# Mutations in a minibinder against a Nostoc WG repeat protein

The target was a WG repeat-containing protein from Nostoc sp.

Target sequence: MIDHKYGYINHRQKFIIPPYFDMARNFSHGLAAVNVSGQVSLFFGIIGGKWGYINKRGEWAIVPKFDEAGSFFNGVARVEVSGRKYYINDRGESIL

Starting minibinder: QFFTYAEMERLSRQGPLVISRSQERAMLRRNRREARRRGPAAAAEDLKQLYPVRVISDEEAARQ

The two are predicted to dock like this:
Amino acid sequence: MIDHKYGYINHRQKFIIPPYFDMARNFSHGLAAVNVSGQVSLFFGIIGGKWGYINKRGEWAIVPKFDEAGSFFNGVARVEVSGRKYYINDRGESIL
Amino acid sequence: QFFTYAEMERLSRQGPLVISRSQERAMLRRNRREARRRGPAAAAEDLKQLYPVRVISDEEAARQ
């Protein structure tokens, strides 16, 4: 079992967002997908927990609620809840 | 500095940067010293580009 935490540093190697998260993706569109309350597995990556999105100040833009969450690309991100995959805007609203 | 500019650019494209708990503590001490000396304009510059970092134990870092 590996217990790693993720945070964010800037180009000057200063911690901007402390390592609070169980998984973290790159910032894109000013938001980053992060996982809380998950467990890391060597064979399966992150398991359990919920994904949300933070802004560059480490504040929740979309509170943790997704089982899977991709990075934003062109203002849209792919997410999954209970096996259902769909797309959201930067406010967390489903795009149809 | 824990990474050169070239290392940050190259490694960040391959995945999160990896640091030890000792490096994390050193960075946080530096943050506190710099925060006392820098003004609001520097805070905005600090947020322009952020890189994900995975923090591992010092024991695991020594094995790598």

All structures and binding effects described here were predicted by computation, not measured at the bench.

Trial 1. With K48Y introduced into the binder, predicted binding stayed about the same, so the starting sequence remained the working design. Position 48, in helix 3, hydrogen-bonded to target K56 through its backbone. Tyrosine kept that bond and added no contact of its own, which probably explains the indifference.

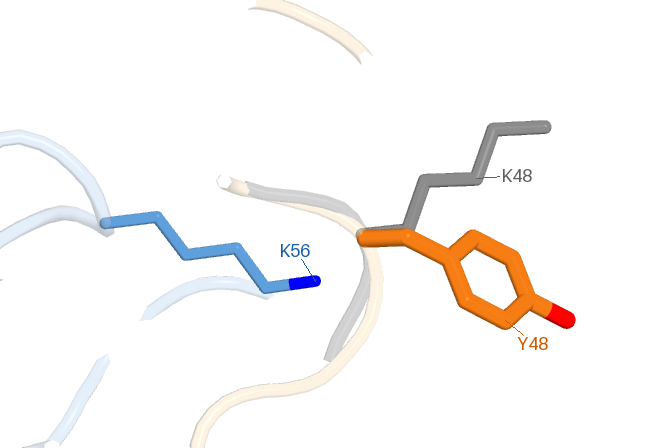
K48Y beside target K56, with the old side chain in gray, the new one in orange and target residues in blue. Here and below, any dashes link polar atoms that lie close in one sampled model; only those that persist from model to model count as bonds in the text.

Trial 2. The V53Y variant was expected to bind just as tightly as the working design and was set aside. In strand 2, valine paired its backbone with target G7 and rested against I9. Tyrosine kept both interactions and spread over target G7, Y8 and F15, but binder V55 lost its hold on target K5 and P19. The gain and loss may have cancelled.

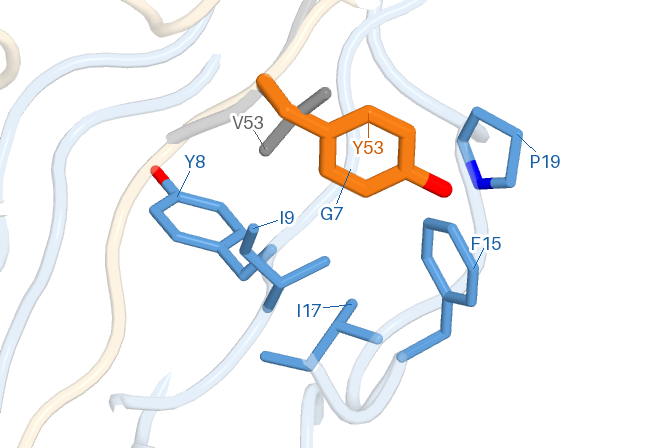
V53Y with target G7, Y8, I9, F15, I17 and P19.

Trial 3. For F3S, the computed verdict was inconsequential, and phenylalanine stayed. This residue in the N-terminal loop lay against target Q13 and made a backbone hydrogen bond to it. Serine held neither contact, but neighboring binder F2 picked up packing against Q13, perhaps compensating.

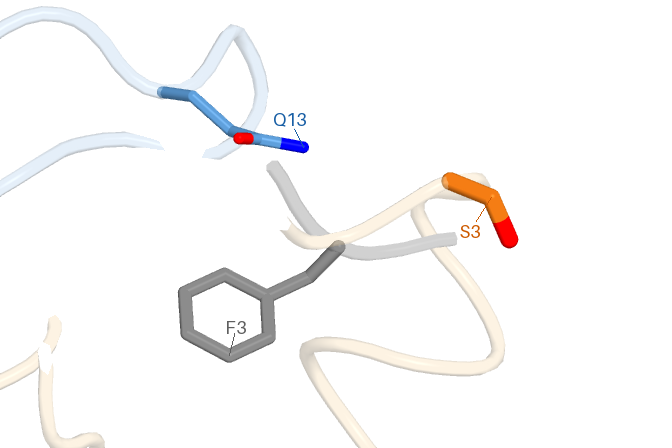
F3S with target Q13.

Trial 4. The predicted effect of K48W on binding was neutral, and it was not kept. Like lysine and tyrosine, tryptophan offered only the backbone bond to target K56. The side chain here appeared to matter little, whether charged or aromatic.

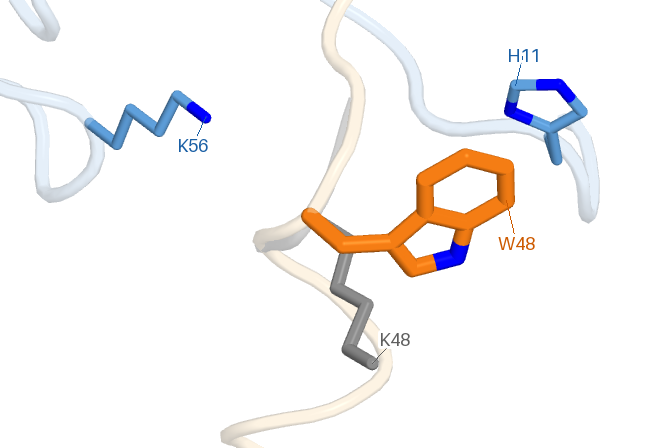
K48W with target H11 and K56.

Trial 5. Between the working design and the N31R variant, neither was predicted to bind better, so asparagine stayed. Both residues reached from helix 2 to hydrogen-bond with the backbone of target F15. Arginine traded packing against target K14 for F15 and P18, while binder E34 gained a salt bridge to K14, apparently an even exchange.

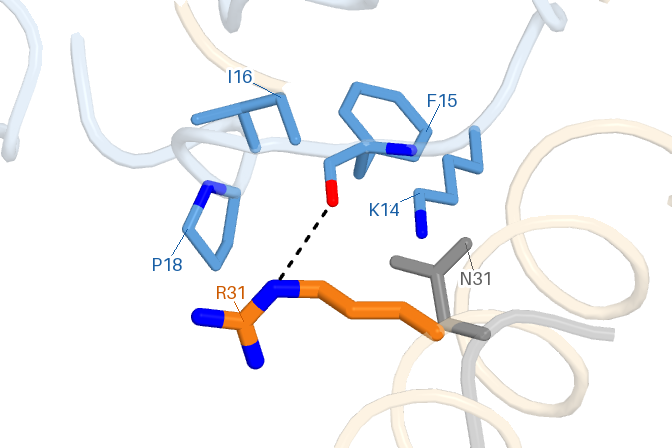
N31R with target K14, F15, I16 and P18.

Trial 6. When A42I was introduced, predicted binding improved, and the variant became the working design. Alanine in this loop had no lasting contact with the target, whereas the longer, branched isoleucine reached target I16. Binder E34 also gained a salt bridge to target K14. The hydrophobic contact may have helped, although the contacts alone did not establish the cause.

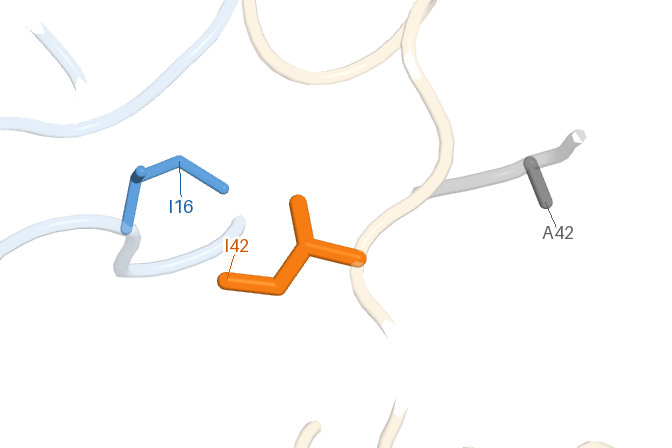
A42I with target I16, the old binder superimposed on the new pose.

Trial 7. The P52A variant was expected to bind more tightly than the working design and was carried forward. Proline in strand 2 had sat against target Y8 and N26. Alanine kept the Y8 contact and made a backbone hydrogen bond to N26. Proline lacks an amide hydrogen and restricts strand geometry, so freeing the backbone plausibly accounted for the gain.

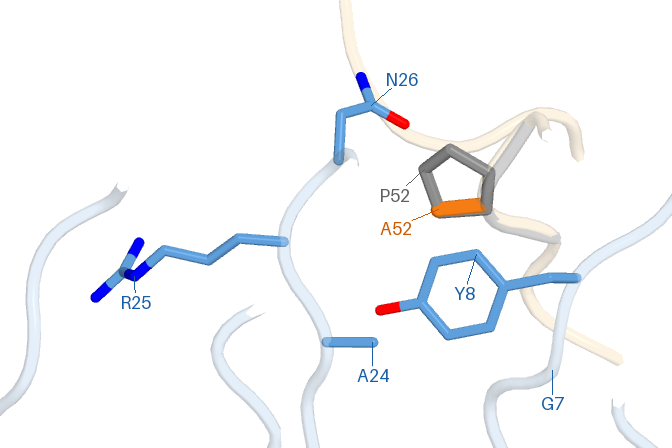
P52A with target G7, Y8, A24, R25 and N26.

Trial 8. S22R was judged inconsequential for predicted binding and was dropped. Neither serine nor arginine at this helix 2 position engaged the target consistently, so the added charge presumably found no partner.

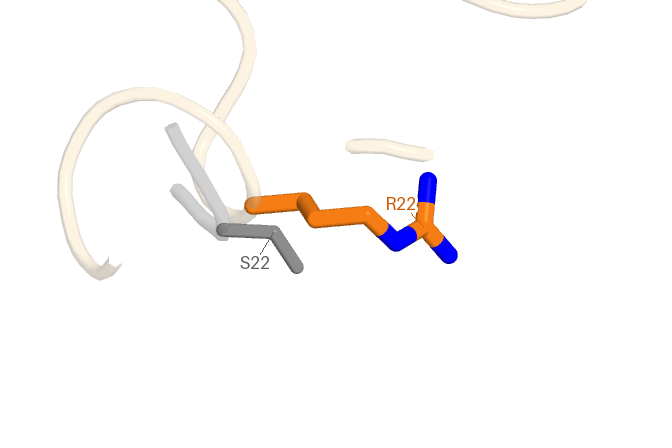
S22R, with no target residue near enough to draw.

Trial 9. The modelled effect of M27Q was neutral, leaving the working design unchanged. Methionine in helix 2 touched the hydrophobic target residues I9 and F15. Glutamine lay against target K14 and F15 and hydrogen-bonded to the F15 backbone, while binder R30 lost a hydrogen bond and V53 some packing. The new polar contact seemed only to offset what was given up.

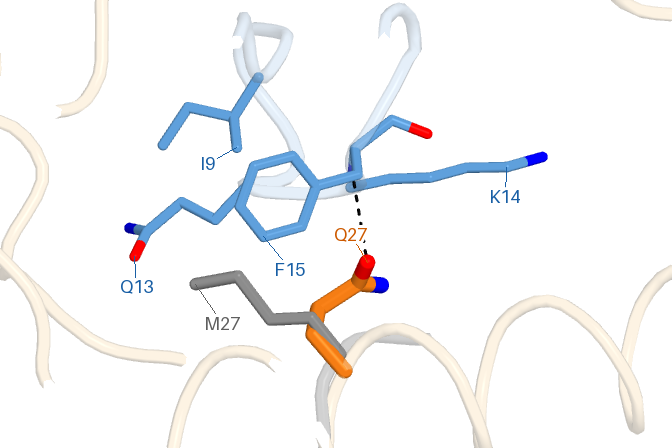
M27Q with target I9, Q13, K14 and F15.

Trial 10. Of the working design and the variant carrying P16N and E24Y, the better predicted binder was the variant, and both mutations were kept. Loop residue 16 gave up its contact with target Y6. In helix 2, tyrosine met target F15 and P19 as glutamate had, but an aromatic ring should suit those nonpolar partners better than a carboxylate. Binder S12 also gained a hydrogen bond to target N26. Neither mutation was tried alone, so the credit could not be assigned.

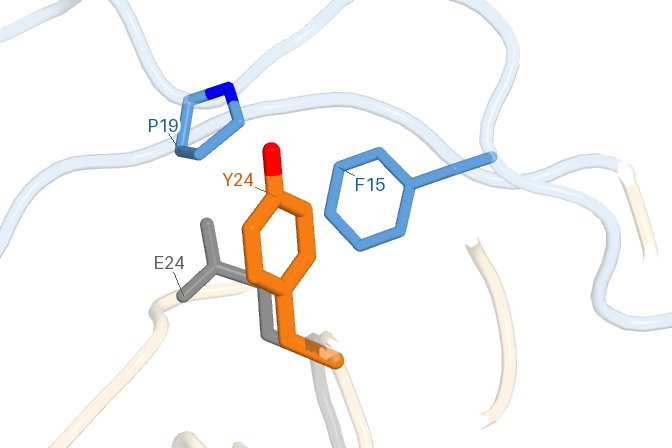
E24Y with target F15 and P19.

Trial 11. With I42S and Y51F introduced together, predicted binding stayed about the same, and neither was adopted. By now I42 only grazed target I16 and R57, so serine had little to lose, and binder D46 took up packing against I16. In strand 2, phenylalanine kept the backbone pairing with target I9 and the contact with N10, but lost tyrosine's packing against I9 and H11. This suggested that the backbone at 51 mattered more than the hydroxyl.

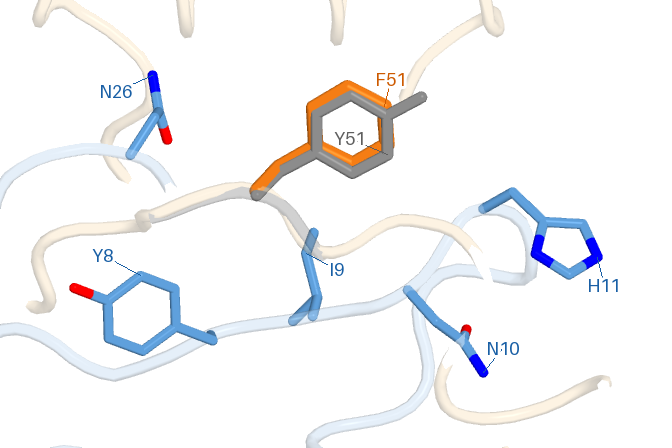
Y51F with target Y8, I9, N10, H11 and N26.

Trial 12. The variant with Y24D and L50I was expected to bind far more weakly than the working design and was rejected. It could not be placed reliably on the target, leaving only the old contacts to reason from. Aspartate would put a short, charged side chain where tyrosine had covered target F15 and P19. Leucine 50, in strand 2, had nestled among target Y8, N10, I16, F27 and K56, a pocket that a beta-branched isoleucine might fit poorly. Either mutation, or both, could have been responsible.

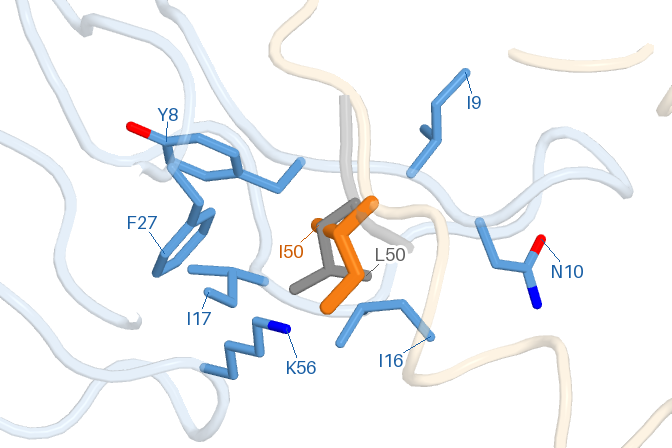
L50I with target Y8, I9, N10, I16, I17, F27 and K56.

Trial 13. For S12L with S57L, the computed verdict was strongly detrimental, and the pair was discarded. Serine 12, in helix 1, had hydrogen-bonded to target N26 through both backbone and side chain, and leucine lost both bonds. Loop residue 57, previously without a stable contact, now paired its backbone with target D3 and lay against D3, H4 and K5. Losing the N26 bonds, along with binder E34's salt bridge to target K14, may have outweighed these gains, but the two mutations were not separated.

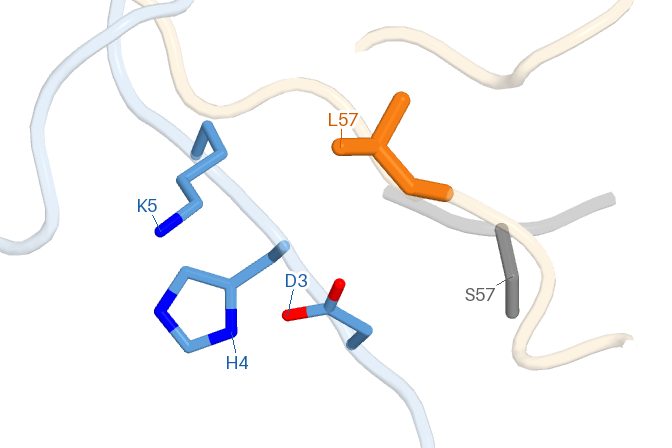
S57L with target D3, H4 and K5, the old binder superimposed on the new pose.

Trial 14. The predicted effect of I19Q on binding was severely detrimental, so isoleucine stayed. From strand 1 it had pressed against target F15, which glutamine scarcely reached. Binder N31 also lost its bond to the F15 backbone, and E34 its salt bridge to target K14. A polar amide probably could not replace the hydrophobic packing that supported this part of the interface.

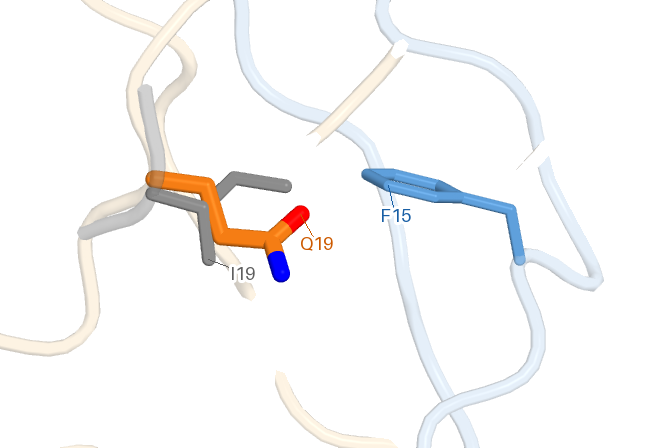
I19Q with target F15.

Trial 15. Between the working design and the I42F variant, the prediction favored neither, and isoleucine was retained. Phenylalanine settled against target K14 and I16, where isoleucine had only brushed I16 and R57. Since serine had also been tolerated alongside Y51F, this loop position seemed permissive by this stage.

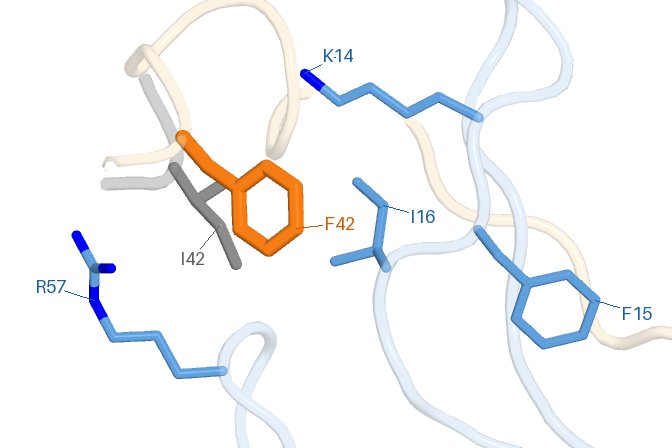
I42F with target K14, F15, I16 and R57.

Trial 16. When F3V and L17V were introduced, predicted binding weakened, and the working design stood. Both loop residues became shorter: V3 lost the backbone bond to target Q13 and hardly touched it, while V17 only skimmed target I9, against which leucine had packed. Binder E34 also lost a salt bridge to target R12. The tolerance of F3S pointed toward L17V as the likelier cause, though that trial used an earlier design.

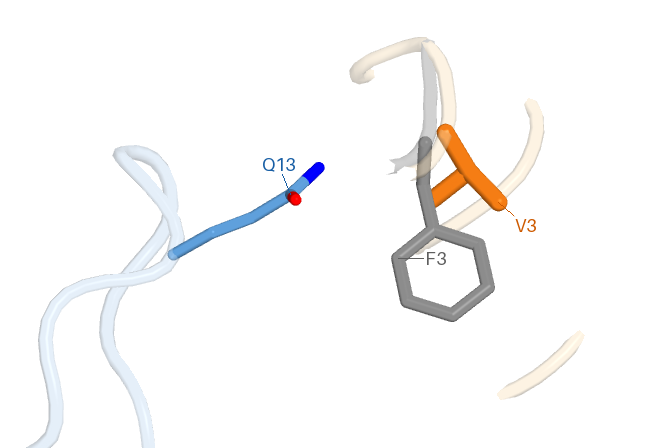
F3V with target Q13.

The best design was the one from trial 10, carrying P16N, E24Y, A42I and P52A. It was predicted to bind far better than the starting minibinder, with a confidently modelled interface.

Final sequence: QFFTYAEMERLSRQGNLVISRSQYRAMLRRNRREARRRGPAIAAEDLKQLYAVRVISDEEAARQ

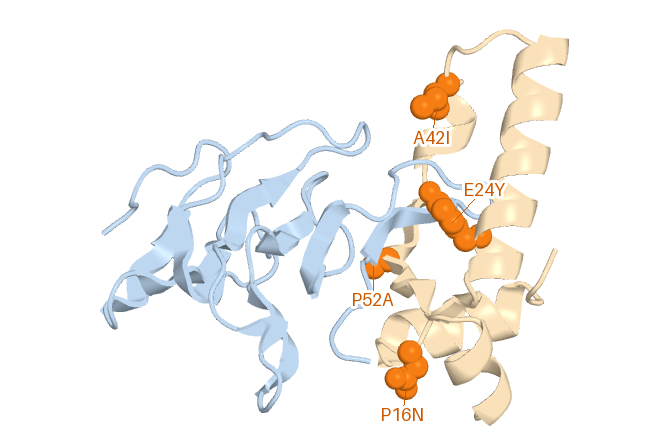
The whole final complex, with the target in pale blue, the binder in pale orange and side chains that differ from the start as orange spheres.

For this target, the predictions favored a binder built on strand pairing, with the backbones of binder residues 51, 53 and 55 bonded to target I9, G7 and K5. Along that strand they preferred alanine to proline at 52, and leucine 50 filled the pocket beside target Y8, I16 and F27. They also favored nonpolar cover for target I9, F15 and P19. Isoleucine at binder position 19 was the clearest case, while the support for leucine at 17 and 50 and tyrosine at 24 came from paired mutations. Polar contacts surrounded this core, from binder S12 to target N26, from binder N31 to the target F15 backbone, and from the acidic binder residues E34 and D46 to target R12 and K14.

The predictions argued against a polar residue at binder position 19 and, less certainly, against a carboxylate at 24, beta-branching at 50, a shorter side chain at 17 or loss of the hydroxyl at 12. Isoleucine improved on alanine at 42, but further bulk there brought no predicted benefit, nor did larger side chains at 22, 31, 48 or 53.